# Tuning a nanobody against KaiB

KaiB is a bacterial circadian clock protein. The site considered here was a leucine-rich surface formed mainly by a short helix and its neighbouring loops.

Target sequence: MNHDFVRLRLYVAGDSPNSQQARKNLQAFCEKHLVGCHVLEIVDVLLSLEQALEDGILMTPALVILSASPLRTVIGTLSDPQVVLNALQLAGIER

Starting nanobody: QVQLQESGGGSVQAGGSLRLSCVASGSISNILITDWYRQAPGKQRELVAGINSDGRIKYGDFVKGRFTISRDNAKNTVYLQMDSLKPEDTAVYYCAAVQLGPGDRLNYYWGHGTQVTVSS

Computed backbone of the complex, before any changes:
């Protein structure tokens, strides 16, 4: 069976409380549901304002499923893993 | 809304110094970071320096210790002290800010820019 890696990007705003919580929840989610088949990139919008605007980021934290076509975004702290699972399922991604 | 007003630009000979100011006014609560960017003609806008609400500071790689960002919270002003200026520092310098609004919405603000010209 071929394993396609799920490419994920989490946009955060520095150390804001909701950004910190989303990092924690996403890491736990990936360890439980995507072991060995994900690439996770954290992008802090405060490091590059122009990059954040170019990427269209209006809310943080924001998870983008880069492997989806069209791209799918989940806003918020990702505290309910079912929301992320549903987004992956709608993108046609199984694990 | 936040308004950002830059000042302090001008012309200086190489090796000289300038101090830029960015005054924020309006609904200025929850500004997470204030940045200085610069753009020379025909080039992409690039980060010069930024200061977070918690006091953390960042600089672009080209700064190499020549510039210093600082903040006066009582005046809602962020400063850029530019020393040892070089002709390649010639650009329009922009103040920018990111504010965290209700519902984790990000509001982005830019000033109109101030010209810095460094002659040989």
């Amino acid at each position: 069976m071929n394993h396609d890696f799920v490419r994920l990007r989490l946009y955060v705003a520095g150390d804001s409380p909701n950004s910190q919580q989303a990092r924690k929840n996403l890491q736990a989610f990936c360890e439980k549901h995507l072991v060995g088949c994900h690439v996770l990139e954290i992008v802090d919008v405060l490091l590059s304002l122009e990059q954040a605007l170019e990427d269209g980021i209006l809310m943080t934290p924001a998870l983008v499923i880069l492997s989806a076509s069209p791209l799918r975004t989940v806003i918020g702290t990702l505290s309910d893993p079912q929301v992320v699972l549903n987004a992956l399922q709608l993108a046609g991604i199984e694990r | 809304q936040v308004q950002l007003q830059e000042s302090g630009g001008g012309s200086v000979q190489a090796g000289g110094s300038l101090r830029l100011s960015c005054v924020a006014s309006g609904s200025i609560s929850n500004i997470l970071i204030t940045d200085w960017y610069r753009q020379a003609p025909g080039k992409q806008r690039e980060l010069v320096a930024g200061i977070n609400s918690d006091g953390r500071i960042k600089y672009g790689d080209f700064v190499k210790g020549r510039f210093t960002i600082s903040r006066d919270n009582a005046k809602n002003t962020v400063y850029l002290q530019m020393d040892s200026l070089k002709p390649e520092d010639t650009a329009v310098y922009y103040c920018a800010a990111v504010q965290l609004g209700p519902g984790d919405r990000l509001n982005y603000y830019w000033g109109h820019g101030t010209q810095v010209t460094v002659s040989s």

Numbering is sequential along each chain, not an antibody scheme. All structures and effects described are computed predictions, untested by experiment.

Initially, binder Leu32 and Ile33 in CDR1 rested on target Leu46, while framework Tyr37 and Trp110 met the helix at target Leu49. In CDR3, binder Asp104 and Leu106 formed backbone hydrogen bonds with target Thr60 and Leu58, respectively.

## CDR1 and the helix-facing side of CDR3

The predicted binding change for Tyr108His was a decrease, so the start remained the running best. The tyrosine had covered target Leu49, Ala52 and Leu53 and hydrogen-bonded to the backbone of target Ile57. Histidine gave no reliable pose, perhaps because its smaller, more polar ring suited this greasy patch poorly.

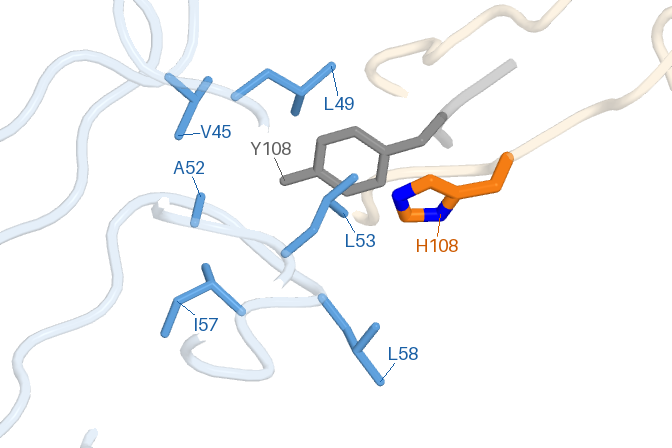
Tyr108His is shown near target Leu49, Leu53 and Ile57, with the old side chain gray, the new one orange and target residues blue. Throughout, dashed lines are the polar contacts of just the one model drawn; the discussion ignores those that don't recur across predictions.

Leu32Phe with Asp35Glu was a probable wash and was not kept. Phenylalanine lay on target Leu46 as leucine had, and the longer glutamate reached further onto target Leu49. Binder Ile33 gained contact with that same Leu49 while binder Tyr37 lost its packing there, suggesting an even trade.

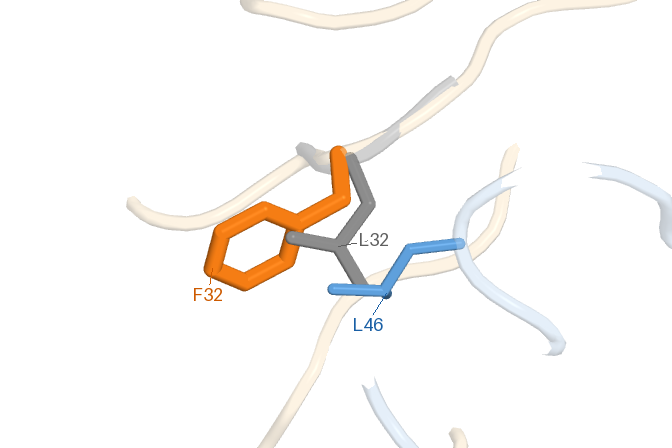
Leu32Phe is shown beside target Leu46, with the old binder laid onto the new pose.

The Leu32Gly variant was predicted to gain affinity and became the running best. Glycine gave up most of the contact with target Leu46, but binder Asp35, Asn52 and Leu100 now settled against target Leu49, Leu47 and Ala13, respectively. Removing a side chain may have let the surrounding surface seat better.

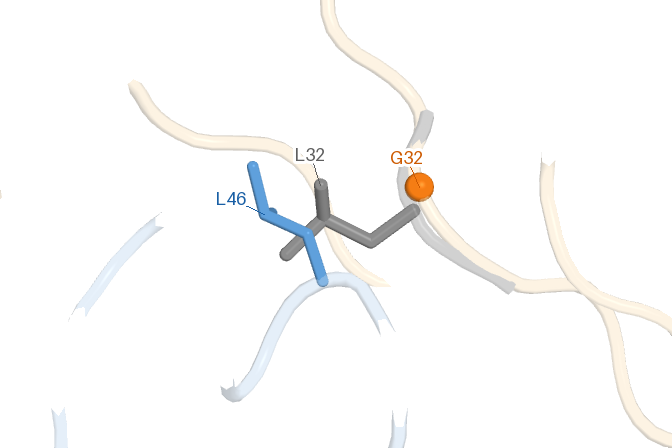
Leu32Gly appears beside target Leu46, with the old binder overlaid on the new pose.

For Ile33Gly with Tyr108Phe, computed binding hardly changed, and neither was retained. Glycine surrendered packing on target Leu46, Leu47 and Leu49. Phenylalanine still covered target Leu49 and Leu53 but lacked the hydroxyl for bonding to Ile57. New hydrogen bonds from binder Asp35 and Tyr37 to the backbone of target Leu49 may have compensated.

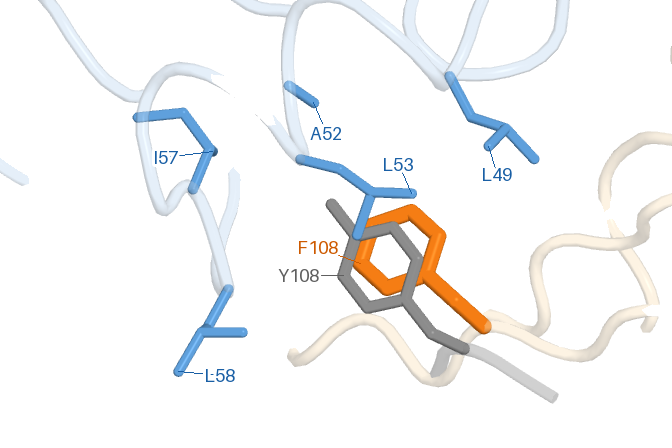
Tyr108Phe is shown among target Leu49, Ala52, Leu53 and Ile57.

## CDR3 and the target loops

Gly32Leu with Asp104Gly was a probable large impairment, leaving no dependable pose. The aspartate had hydrogen-bonded to target Asn18 and paired its backbone with target Thr60. Glycine removes that side chain and could loosen the loop, but the restored leucine may also have been responsible.

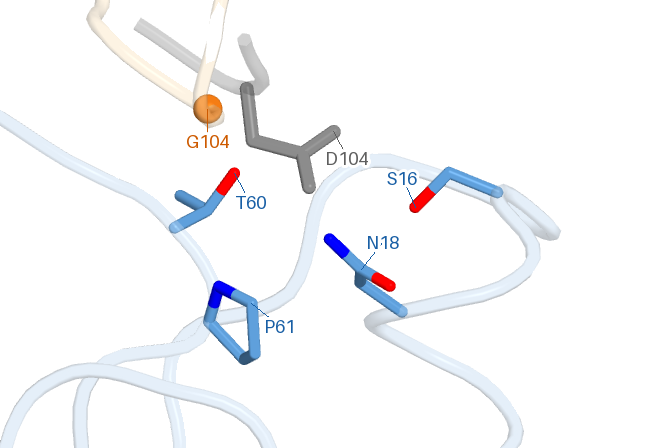
Asp104Gly is shown near target Ser16, Asn18, Thr60 and Pro61.

The variant combining Leu100Met and Gly103Ala was expected to keep roughly the affinity of the running best, which stayed in place. Methionine, another flexible hydrophobic residue, took over leucine's contact with target Ala13. Alanine only grazed target Met59, as glycine had.

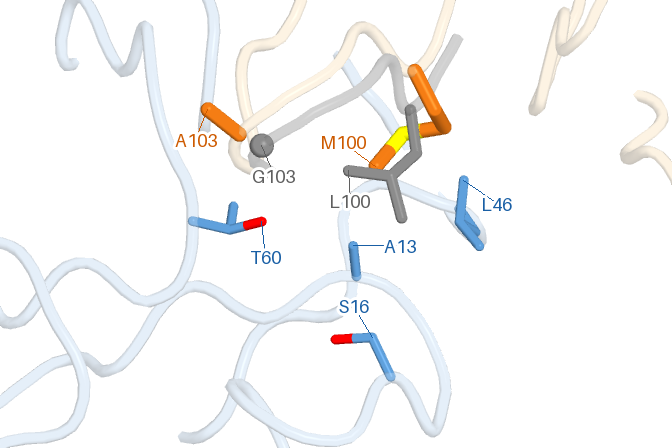
Leu100Met and Gly103Ala appear with target Ala13, Ser16, Leu46 and Thr60.

For Val98Leu with Leu100Arg, the predicted change in binding was a large decrease. Valine had sat against target Leu49 and leucine against target Ala13, and the variant had no trustworthy pose. Extra bulk at binder position 98 or charge at a nonpolar contact could explain this.

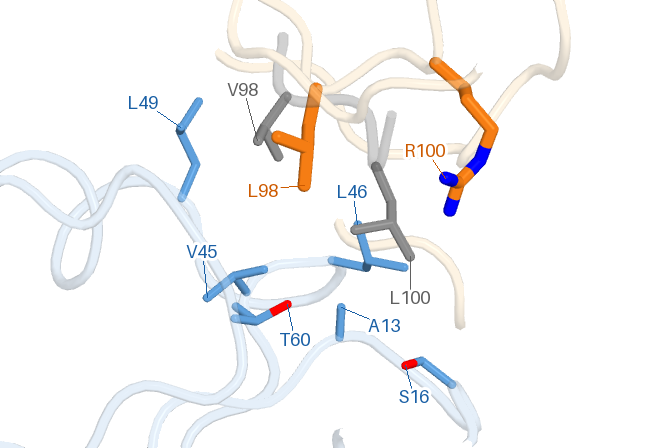
Val98Leu and Leu100Arg are laid onto the earlier design's pose near target Ala13, Leu46 and Leu49.

Arg105Asp with Tyr108Thr was modelled as a severe impairment, with no convincing placement on KaiB. The arginine had only skimmed target Leu58 and Met59, whereas the tyrosine had covered target Leu49 and Leu53. Threonine was probably too short to replace the ring, though the charge reversal may have contributed.

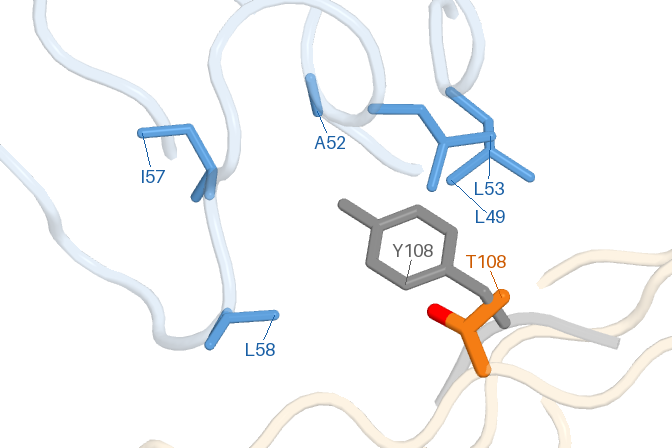
Tyr108Thr is shown near target Leu49, Leu53 and Ile57.

The Leu106Phe variant was predicted to lose much of its affinity and could not be positioned reliably. Leucine had nestled among target Val45, Ile57, Leu58 and Thr60 while pairing backbones with Leu58. Since phenylalanine is also hydrophobic, the likely problem was fitting a broad, rigid ring into that hollow.

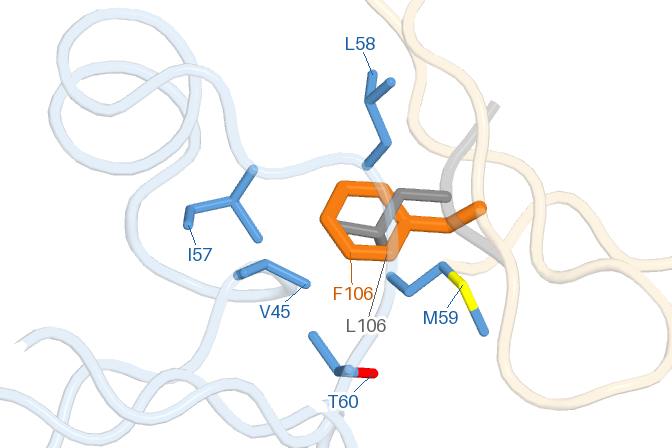
Leu106Phe is shown among target Val45, Ile57, Leu58 and Thr60.

For Gly32Leu with Leu100Arg, computed binding fell sharply. Leucine again pressed on target Leu46, and arginine replaced packing on target Ala13 with a hydrogen bond to its backbone. Binder Asn52 lost its packing on target Leu47, as did binder Leu106 on target Ile57, suggesting poorer seating that either mutation could have caused.

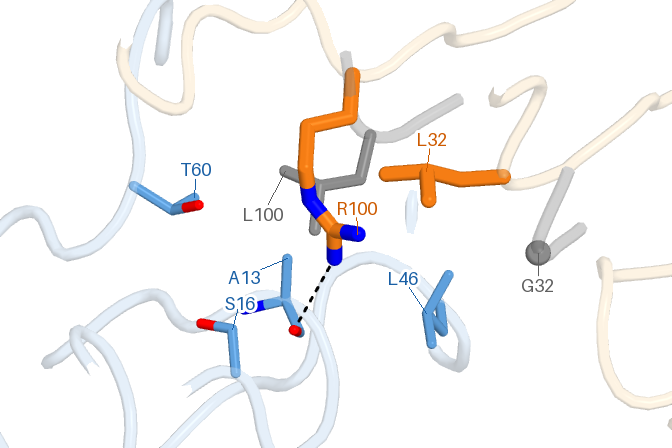
Gly32Leu and Leu100Arg appear with target Ala13, Ser16, Leu46 and Thr60.

## CDR2 and its neighbours

Ile33Val with Asn52Asp was a probable improvement, and both joined Gly32 in the running best. Valine preserved packing on target Leu46, Leu47 and Leu49 and added a backbone hydrogen bond with Leu46. Aspartate lay against target Leu47 as asparagine had. The shorter valine may have let the backbones approach, but neither mutation was tried alone.

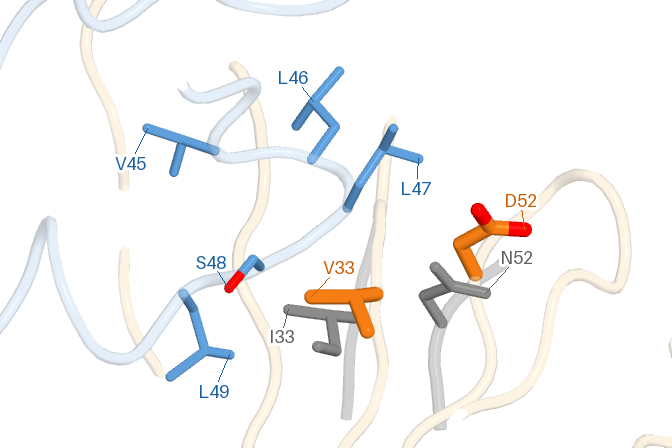
Ile33Val and Asn52Asp are shown along target Val45 through Leu49.

The variant carrying Lys58Glu and Asp104Asn was expected to lose affinity. Binder position 58 stayed at the margin near target Ser48. Asparagine preserved the backbone pairing with target Thr60 but lost the hydrogen bond to target Asn18, and binder Val98 stopped packing on target Leu46. Those losses or the altered charges could account for the decline.

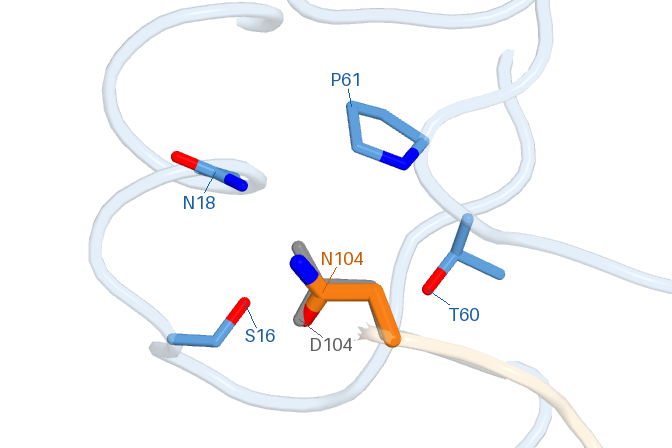
Asp104Asn is shown near target Ser16, Asn18 and Thr60.

For Ser53Pro with Asp54Asn, predicted binding increased, and both were carried forward. Neither position had held a steady contact in the running best. Afterwards, proline brushed target Leu46 and Leu47, and asparagine brushed the latter. Such faint contacts explained little, although proline might have stiffened CDR2 in a useful shape.

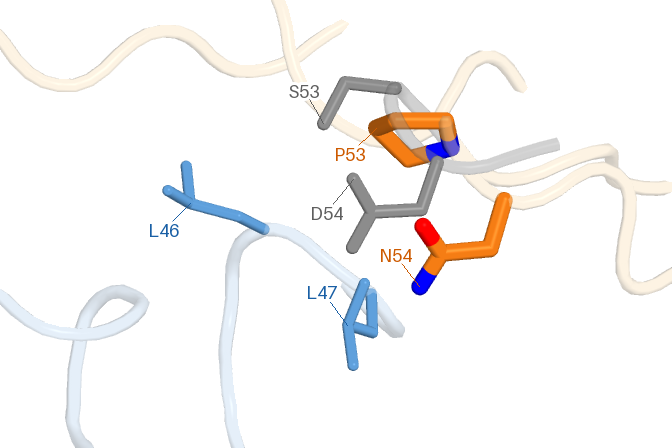
Ser53Pro and Asp54Asn appear beside target Leu46 and Leu47.

Asp52Arg was a probable major impairment. Both side chains lay against target Leu47, so the contacts offered no clear explanation. A long, positive residue may have been awkward where the compact asparagine and aspartate had been accommodated.

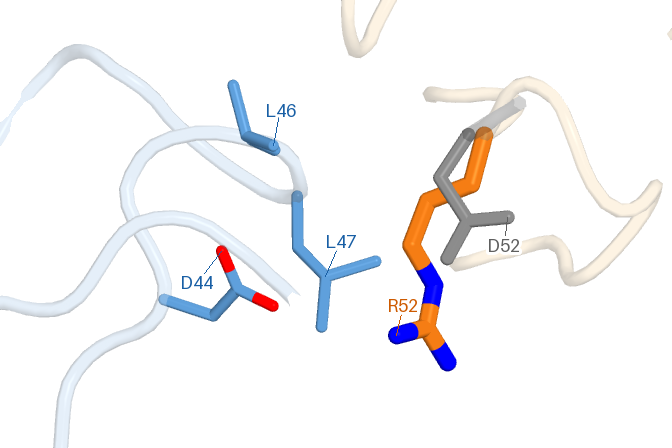
Asp52Arg is shown near target Asp44, Leu46 and Leu47, with the old binder laid onto the new pose.

## Around target Leu46 and Leu49

The variant pairing Gly32Ile with Val98Phe was predicted to lose a great deal of affinity, and no credible pose emerged. Glycine had scarcely met target Leu46, while valine had fitted against target Val45, Leu46 and Leu49. Both mutations added bulk around the same target leucine, making crowding plausible.

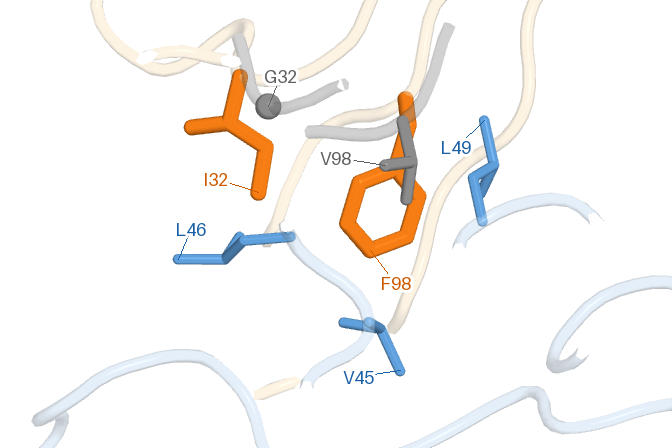
Gly32Ile and Val98Phe appear with target Val45, Leu46 and Leu49.

For Val33Leu with Leu106Tyr, modelled binding dropped steeply and the pose became uncertain. The original residues had each combined close packing with backbone pairing, valine to target Leu46 and leucine to target Leu58. The result echoed Leu106Phe, though the larger residue at binder position 33 could also have interfered.

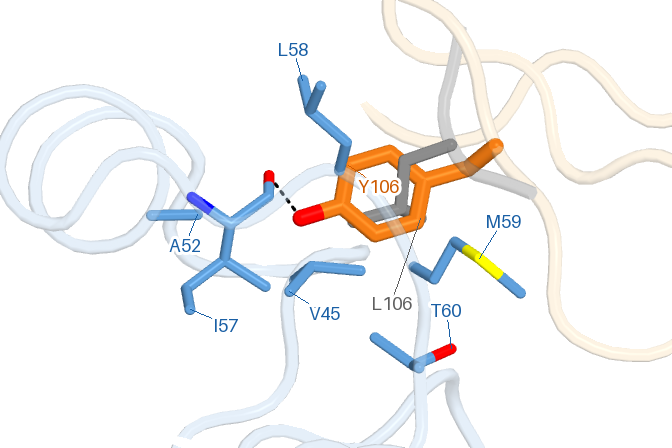
Leu106Tyr is shown among target Val45, Ile57, Leu58 and Thr60.

Asp35Asn with Leu100Asn was probably neutral and was not adopted. Binder position 35 exchanged packing on target Leu49 for a hydrogen bond to target Glu50. Binder Asn100 maintained contact with target Ala13 and also reached Leu46, suggesting that this position did not strictly need a hydrophobic residue.

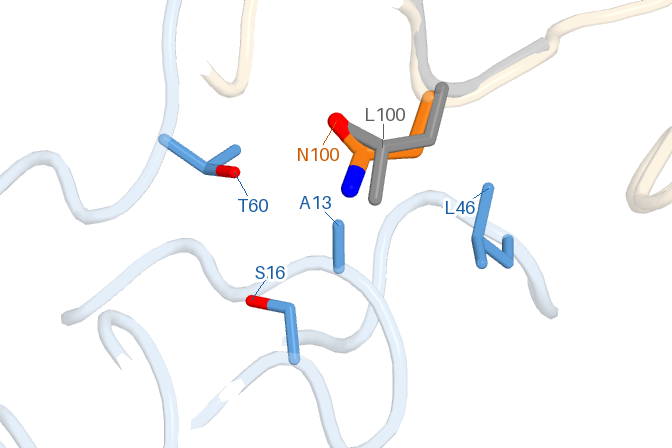
Leu100Asn is shown near target Ala13, Ser16 and Leu46.

The Gly32Met variant was expected to lose affinity heavily. Methionine made fuller contact with target Leu46 than glycine had, but binder Val33 lost its backbone bond to that residue and its packing on target Leu47 and Ser48. This single mutation supported the idea that bulk here held CDR1 away from the target loop.

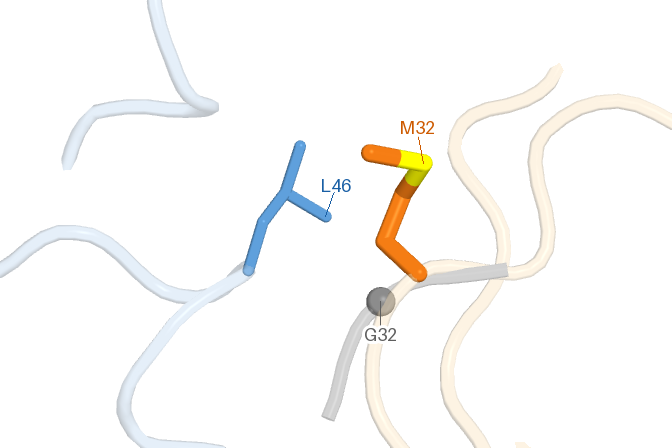
Gly32Met is shown beside target Leu46.

The predicted binding change for Ala96Phe was a large decrease. Alanine had hardly reached target Leu49, whereas the ring covered both Leu49 and Leu53. However, binder Asp35 and Tyr37 lost their packing on the former, and binder Trp110 on the latter. The ring apparently displaced neighbours already covering the helix.

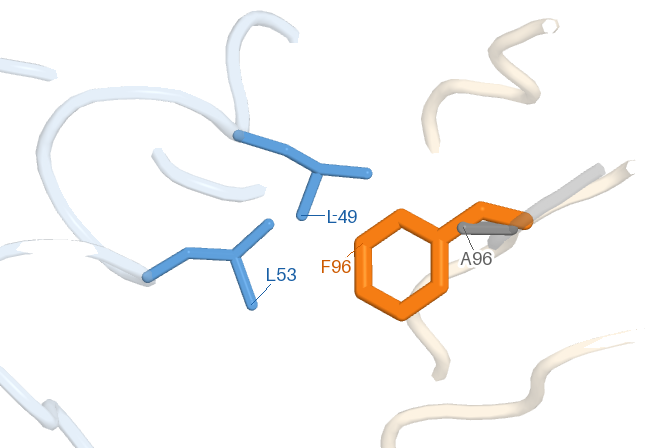
Ala96Phe is shown against target Leu49 and Leu53.

## The whole interface

The best design overall carried Leu32Gly, Ile33Val, Asn52Asp, Ser53Pro and Asp54Asn, and was predicted to bind far better than the start.

Final nanobody: QVQLQESGGGSVQAGGSLRLSCVASGSISNIGVTDWYRQAPGKQRELVAGIDPNGRIKYGDFVKGRFTISRDNAKNTVYLQMDSLKPEDTAVYYCAAVQLGPGDRLNYYWGHGTQVTVSS

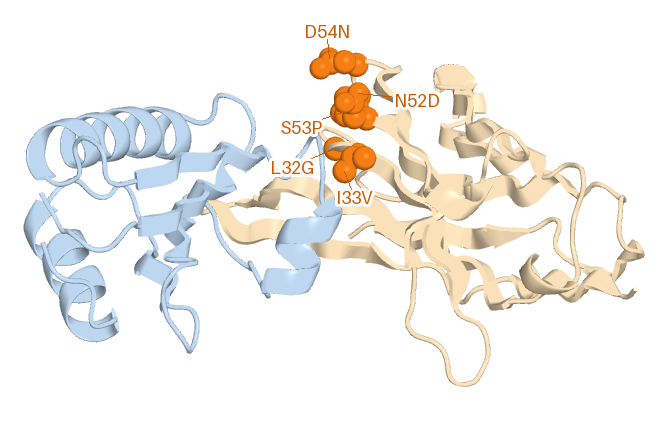
The final complex is shown with KaiB pale blue, the nanobody pale orange and side chains that differ from the start as orange spheres.

Along target Leu46 to Leu49, the predictions favored compact binder residues: glycine at 32 to leave room, valine at 33 for packing and backbone pairing, and valine at 98. In CDR2 they favored Asp52 against target Leu47, followed by Pro53 and Asn54, although these residues and Val33 were only introduced in pairs.

In CDR3, they favored keeping binder Asp104 for hydrogen bonds to target Asn18 and Thr60, and binder Leu106 for its hydrophobic hollow and backbone pairing. The target helix was covered by binder Tyr37, Trp110 and a tyrosine, or possibly phenylalanine, at 108. Binder positions 35 and 100 seemed more permissive, though both variants containing Arg100 fared badly.

The binder changes to avoid, by these predictions, were bulk at 32 or 96, an aromatic ring at 106, arginine at 52, smaller polar residues at 108 and probably larger residues at 98. Enlarging a side chain on this surface tended to cost more in neighbouring contacts than it added.